The target is bacterial transketolase.

Target sequence: MKDAGFVSATVNQPGIEAQIRGIRENIIRAASTAGEGHIASAFSILDILYVLYHGILRHDPARPQDPQRDRFVLSKGHASLGIYGILAERGFFPKEELNTFASSSGRLGGHPDSRKVPGVEASTGSLGHGMPMAAGMALGLKIRASDSRVVCIVGDGECNEGAVWEAALLAAHHQLGNFTCIVDYNHSGDRALMLGDLSAKFRSFGWETTEIDGHDHEQIRAALEPRGGSVPRAIIANTIKGHGCKEMENNPAWHHKAPKAEELEALLAQLT

Starting minibinder sequence: NKELKKIARKAFKIYDEEKDLDKVTEYLKKALKKYYEDNDDDDDNDVDELYAYGYIYFGIMPGKREEAEKFFD

A model of the two together, with the target as the first chain:
């Protein structure tokens, strides 16, 4: 039975902020246990991942190979803890498995492996070919008349790679309206002036382009709403590397550092 | 996967000779359908049919073919 009104008296329940903080905690603990991991890179995209897996992408953790699923490709594969954290939260595998991150006996490697990890669509490295693979997935879905969509996150550094622009040209040529590329733009504050150039590049390749705050869930959701049509979409997401942990935010000391055991509790206390 | 690599190489040759992506797609629909039907019970590490299209189309650009073939490793 549908309740006819808003139930404001229940708004004190833990919500989205608490769920995301929990994912950040799981990521930090996994990296600390392993002695490695790109936490700051994972945190820059976590809000985007949360929105994708909570209301945008069709997926079923019990059936990770469902033919009608939407596909997500993390082209910046070194941010693997981000995708592992959200997949575990969604139930693709038990959260306890995160404790095996980077273990020689586990399947959660430093970069995602589609043959080993439920919910990972493509095996990608630090500067992988994720965007061409994602464009190919979108083309395959179009050839088979599927209504599934493909979303890819690329790093802003990947946009210096010719393969990204070759994929962009082909996506526009094949009218891949089912394909969205999100650029994780986690540069310094003044890099916002460069977003116009990146947007202009995608537009000149025949893409629709939107610029958003990559930590604003309403902007993320609006940019990702299904629209139909034949034009691929580029979303330039302004993000903060290390977002959600004050010590890590825009701090190069944390770009490649995993927390030591003695640092862990202080970092956890900073999570927002 | 040697068989998927052979399919990719033939698709590249068709493009080089015809310069027509529709001809490549026509070939791929037939070749990939047959490959995946013949290998329906083989679930060890084979590339999903949908992704095979993407990997092959990535390699249509000259200079990227060796890299595209590695996607089938």
């Amino acid at each position: 039975m549908k309740d006819a009104g808003f139930v404001s008296a229940t708004v004190n329940q833990p919500g989205i902020e608490a769920q995301i903080r929990g994912i950040r905690e799981n990521i930090i603990r996994a990296a600390s246990t392993a002695g490695e991991g790109h936490i700051a890179s994972a945190f820059s995209i976590l809000d985007i991942l949360y929105v994708l897996y909570h209301g945008i992408l069709r997926h079923d953790p019990a059936r990770p190979q469902d033919p009608q699923r939407d596909r997500f490709v993390l082209s910046k594969g070194h941010a693997s803890l981000g995708i592992y954290g959200i997949l575990a939260e969604r139930g693709f595998f038990p959260k306890e498995e995160l404790n095996t991150f980077a273990s020689s006996s586990g399947r959660l490697g430093g970069h995602p492996d589609s043959r080993k990890v439920p919910g990972v669509e493509a095996s990608t490295g630090s500067l992988g070919h994720g965007m061409p693979m994602a464009a190919g997935m979108a083309l395959g879905l179009k050839i088979r008349a599927s209504d599934s969509r493909v979303v890819c996150i690329v790093g802003d550094g990947e946009c210096n790679e010719g393969a990204v622009w070759e994929a962009a040209l082909l996506a526009a040529h094949h009218q891949l309206g089912n394909f969205t590329c999100i650029v994780d733009y986690n540069h310094s504050g003044d890099r916002a002036l460069m977003l116009g150039d990146l947007s202009a590049k995608f537009r000149s390749f025949g893409w629709e382009t939107t610029e958003i705050d990559g930590h604003d869930h309403e902007q993320i959701r609006a940019a990702l709403e299904p629209r139909g049509g034949s034009v691929p979409r580029a979303i330039i997401a302004n993000t903060i590397k290390g977002h959600g942990c004050k010590e890590m935010e825009n701090n190069p000391a944390w770009h490649h550092k995993a927390p030591k055991a003695e640092e862990l509790e202080a970092l956890l206390a900073q999570l927002t | 996967n040697k068989e998927l690599k052979k399919i990719a190489r033939k698709a590249f040759k068709i493009y080089d000779e015809e310069k027509d992506l529709d001809k490549v797609t026509e070939y791929l629909k037939k070749a990939l359908k047959k490959y995946y039907e013949d290998n329906d019970d083989d679930d060890d590490n084979d590339v999903d049919e949908l992704y095979a299209y993407g990997y092959i189309y990535f390699g249509i650009m000259p200079g990227k073919r060796e890299e595209a073939e590695k996607f089938f490793d």

All structures and binding effects described here are predicted by a model, and none is an experimental measurement.

## Variant 1: positions 49 and 55

Mutating E to Q at position 49 and Y to D at position 55 makes the binder rank worse than the start. Binder E49 originally forms a salt bridge with target R144, and binder Y55 rests on target M133. The variant cannot be placed reliably, and either mutation could be responsible.

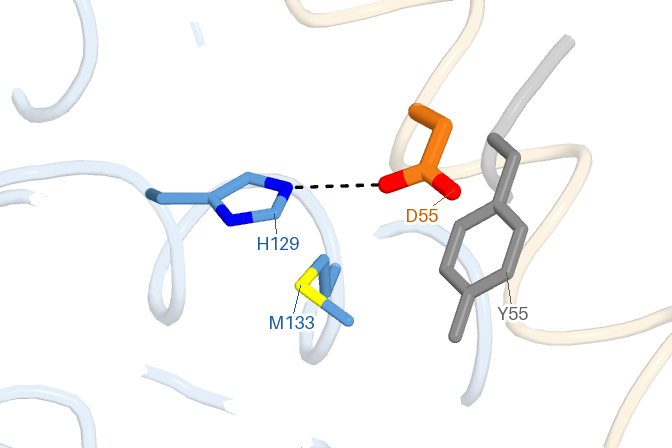
Y to D at position 55 near target H129 and M133, with the old side chain gray, the new one orange and target residues blue. Each close-up shows one of several predicted models, with close polar atoms joined by dashes; a bond that most other predictions lack is treated as absent in the text.

## Variant 2: position 64

K to M at position 64 leaves the ranking about the same. Either side chain at this loop position only grazes target E166. Binder L21 gains contact with target H173, but the starting design stays.

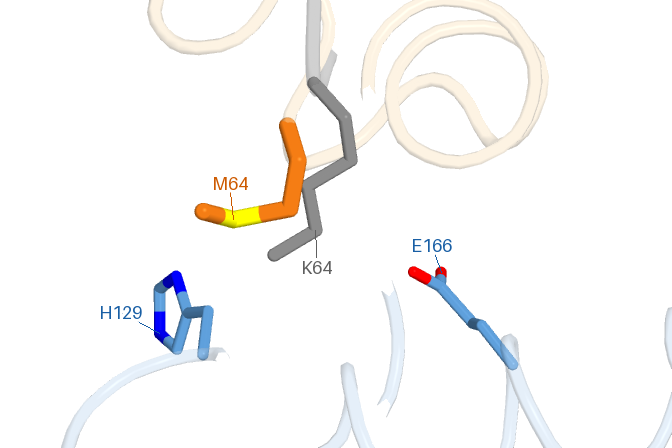
K to M at position 64, with target H129 and E166.

## Variant 3: position 53

With Y to F at position 53, the calculation shows no real preference. Both rings lie against target G140 and I143, and phenylalanine also reaches target G136. The hydroxyl of this helix 3 tyrosine seems dispensable, but the mutation is not kept.

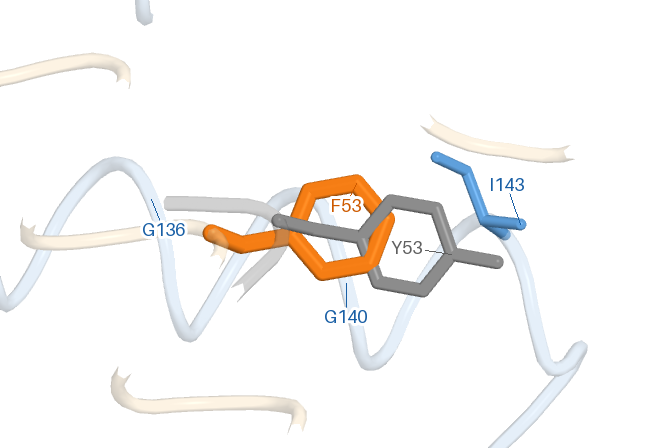
Y to F at position 53, with target G136, G140 and I143.

## Variant 4: position 54

G to N at position 54 is disfavored by the calculation. Binder G54, in helix 3, brushes target P132 and G136, whereas asparagine yields no dependable binding arrangement. There may be too little room here for its side chain.

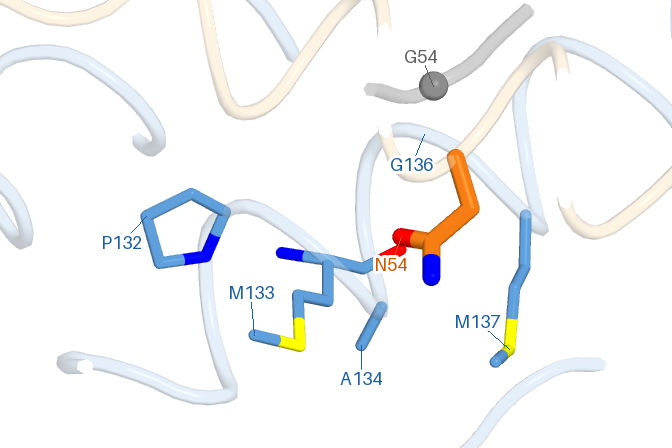
G to N at position 54, with target P132, M133, G136 and M137.

## Variant 5: positions 50 and 64

L to V at position 50, together with K to M at position 64, ranks better. Binder L50 in helix 3 touches target G140, L141 and R144, while the shorter V50 settles against target M137. Since M64 alone makes little difference, valine probably supplies the gain, perhaps by fitting this hydrophobic surface more closely. Both mutations carry forward.

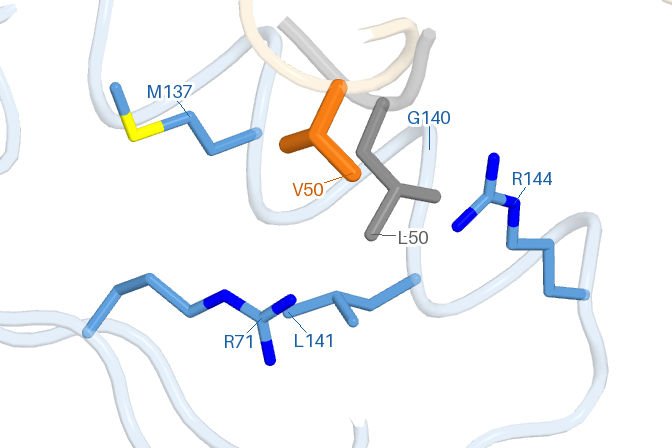
L to V at position 50, with target M137, G140, L141 and R144.

## Variant 6: position 50

The modelled interaction gets weaker with V to W at position 50. Valine sits on target M137 in the best design so far, but the tryptophan variant finds no convincing placement. Its large ring system probably does not fit.

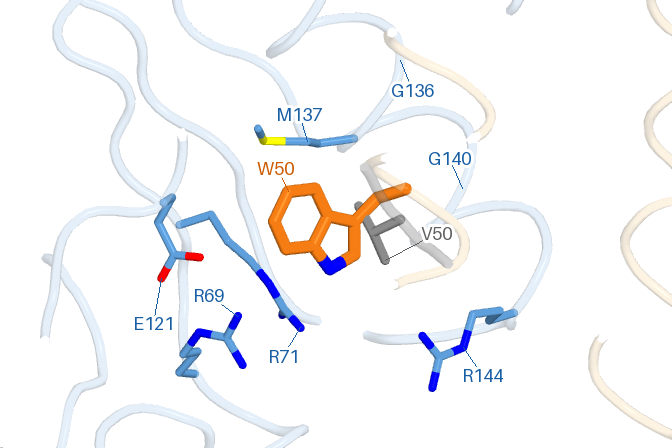
V to W at position 50, with target R71, M137, G140 and R144.

## Variant 7: positions 50 and 61

Combining V to L at position 50 with M to L at position 61 ranks worse. Beforehand, binder V50 contacts target M137 and binder M61 contacts target E166; afterwards, the complex is uncertain. Variant 2 differs only in having M61 and does dock, which suggests that branched leucine is a poor substitute for flexible methionine there.

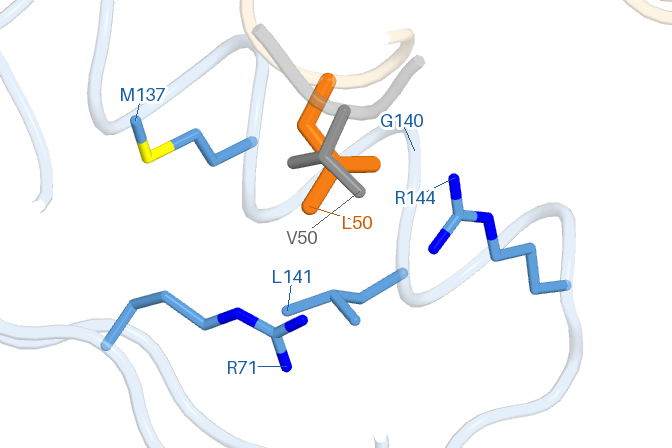
V to L at position 50, with target M137, G140, L141 and R144.

## Variant 8: position 51

Y to T at position 51 ranks far better. In the best design so far, binder Y51 in helix 3 hydrogen-bonds to target E121 and leans on target M137. Threonine keeps only the M137 contact, but binder D48 gains salt bridges to target R69 and R71, and binder T25 meets target I143. Removing the bulky ring plausibly lets these opposite charges approach. T51 carries forward.

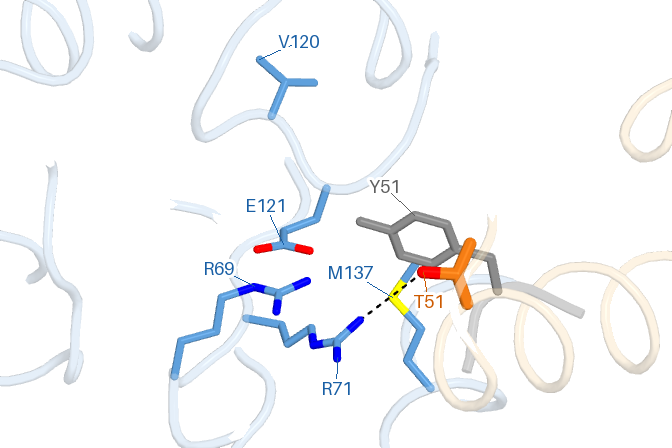
Y to T at position 51, with target R69, R71, E121 and M137.

## Variant 9: position 58

The calculation disfavors F to E at position 58. Binder F58 in helix 3 covers target H129, P132 and M133. Glutamate adds a hydrogen bond to H129 but loses P132, and nearby binder M61 and P62 also lose contacts. The new bond apparently cannot repay the cost of putting a charge on a largely nonpolar patch.

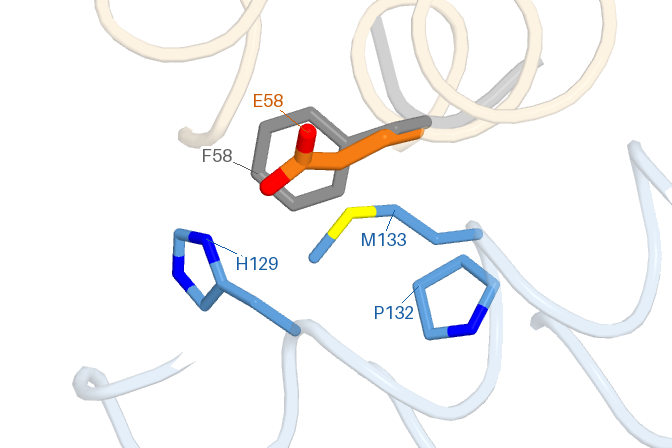
F to E at position 58, with target H129, P132 and M133.

## Variant 10: positions 21 and 50

With L to N at position 21 and V to H at position 50, the modelled interaction gets much weaker. In helix 2, binder N21 loses leucine's packing against target H173. Binder H50 hydrogen-bonds to target R71 but gives up target M137. Both mutations make a hydrophobic position more polar, a likely cost, though their effects cannot be separated.

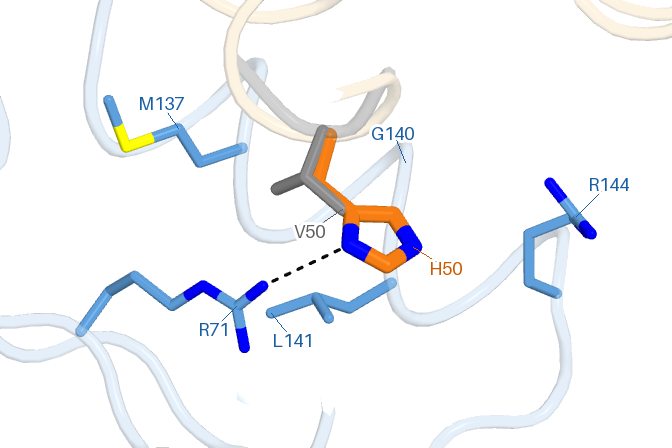
V to H at position 50, with target R71, M137, G140 and L141.

## Variant 11: position 29

K to E at position 29 ranks worse. Binder K29 in helix 2 lies against target I143, probably using its long hydrocarbon stem. The shorter glutamate only skims target R144, and the binder shifts, separating its L21 from target H173 and its T25 from target I143. A nearby opposite charge does not guarantee a salt bridge.

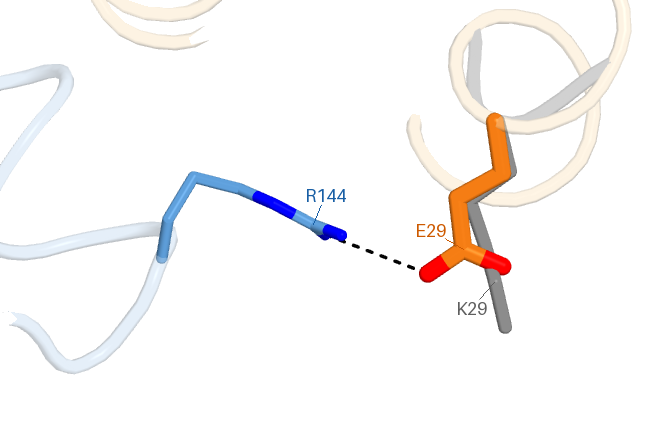
K to E at position 29 near target R144, with the old binder laid onto the new pose.

## Variant 12: position 22

D to P at position 22 is strongly disfavored. Binder D22 hydrogen-bonds to target H173, while proline makes no lasting contact, and neighboring binder L21 loses H173 too. Proline restricts the backbone and lacks an amide hydrogen, so it may distort this part of helix 2.

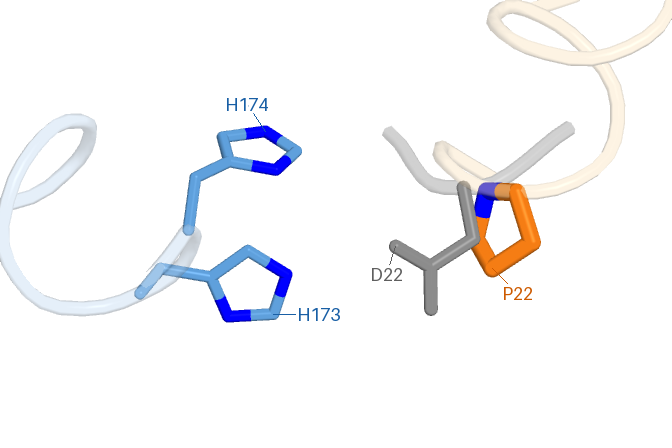
D to P at position 22, with target H173 and H174.

## Variant 13: position 62

The modelled interaction gets stronger with P to A at position 62. Binder P62 presses on target P132 and A163, whereas alanine makes only glancing contact, so local packing does not explain the gain. Helix 3 may settle differently without proline: binder Y55 gains a hydrogen bond to target S114, and binder Y57 reaches target G136. A62 joins the best design so far.

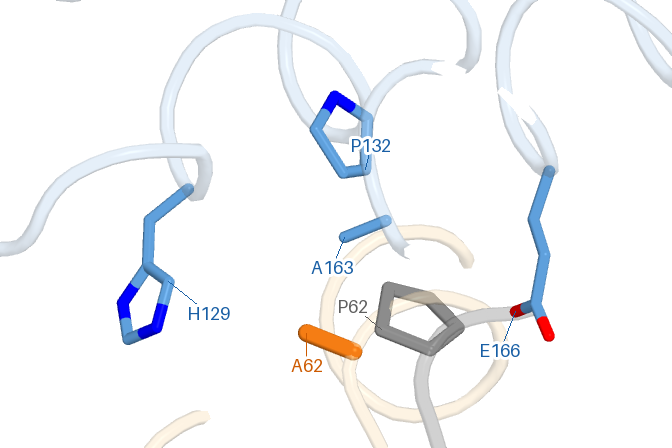
P to A at position 62, with target H129, P132, A163 and E166.

## Variant 14: positions 29 and 48

K to L at position 29, paired with D to Q at position 48, ranks far worse. Binder L29 preserves the contact with target I143. At loop position 48, neutral glutamine replaces the salt bridges to target R69 and R71 with hydrogen bonds to R69 and the target Q65 backbone. Binder V50 and T51 also lose R71. The missing negative charge is the likelier cause, although neither mutation is tested alone.

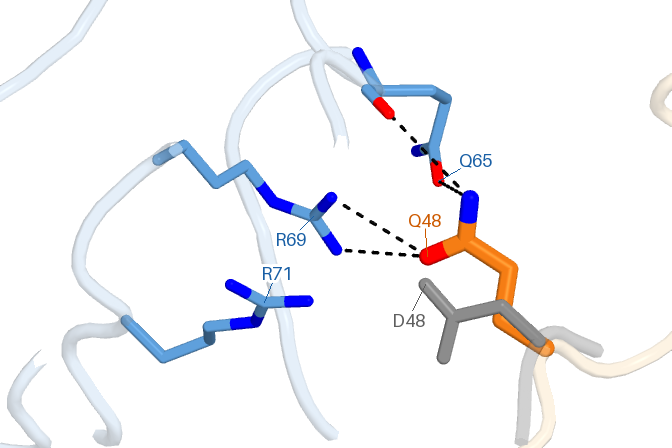
D to Q at position 48, with target Q65, R69 and R71.

## Variant 15: positions 22 and 57

The ranking is essentially unchanged by D to L at position 22 with Y to F at position 57. Binder L22 trades a hydrogen bond to target H173 for packing against it. Binder F57, like the tyrosine, contacts target G136, L139 and L170, suggesting that the ring matters more than its hydroxyl. Neither mutation is kept.

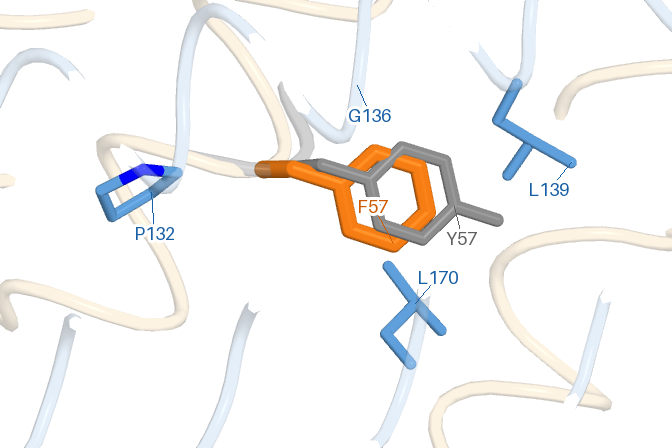
Y to F at position 57, with target G136, L139 and L170.

## The final design

Variant 13 is the best overall and ranks far better than the start. It carries V50, T51, A62 and M64, and its interface is predicted with confidence.

Final sequence: NKELKKIARKAFKIYDEEKDLDKVTEYLKKALKKYYEDNDDDDDNDVDEVTAYGYIYFGIMAGMREEAEKFFD

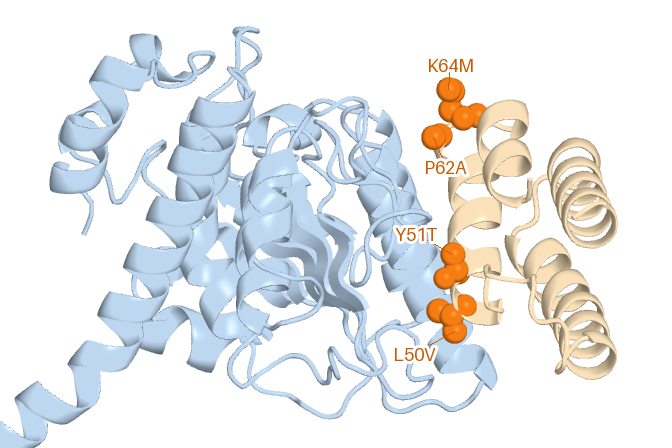
The final complex, with the target pale blue, the binder pale orange and side chains that differ from the start as orange spheres.

The predictions favor a binder whose helix 3 covers the target's largely nonpolar surface from P132 to I143. Aromatic rings suit binder positions 53, 57 and 58, and methionine suits position 61, against target P132, E166 and L170. Between them, compact residues are preferred: valine at 50 and threonine at 51 on target M137, glycine at 54 and alanine at 62.

Around this core, the favored design pairs binder D48 with target R69 and R71, binder E49 with target R144, and binder Y55 with target S114. From helix 2, binder K29 reaches target I143, while either aspartate or leucine at position 22 can meet target H173.

The calculation argues against bulk at binder positions 50, 51 and 54, glutamate at 29 or 58, and proline at 22 or 62. Paired mutations suggest, less firmly, that a design should also avoid neutralizing the acids at 48 and 49 or placing small polar residues at 21 and 55.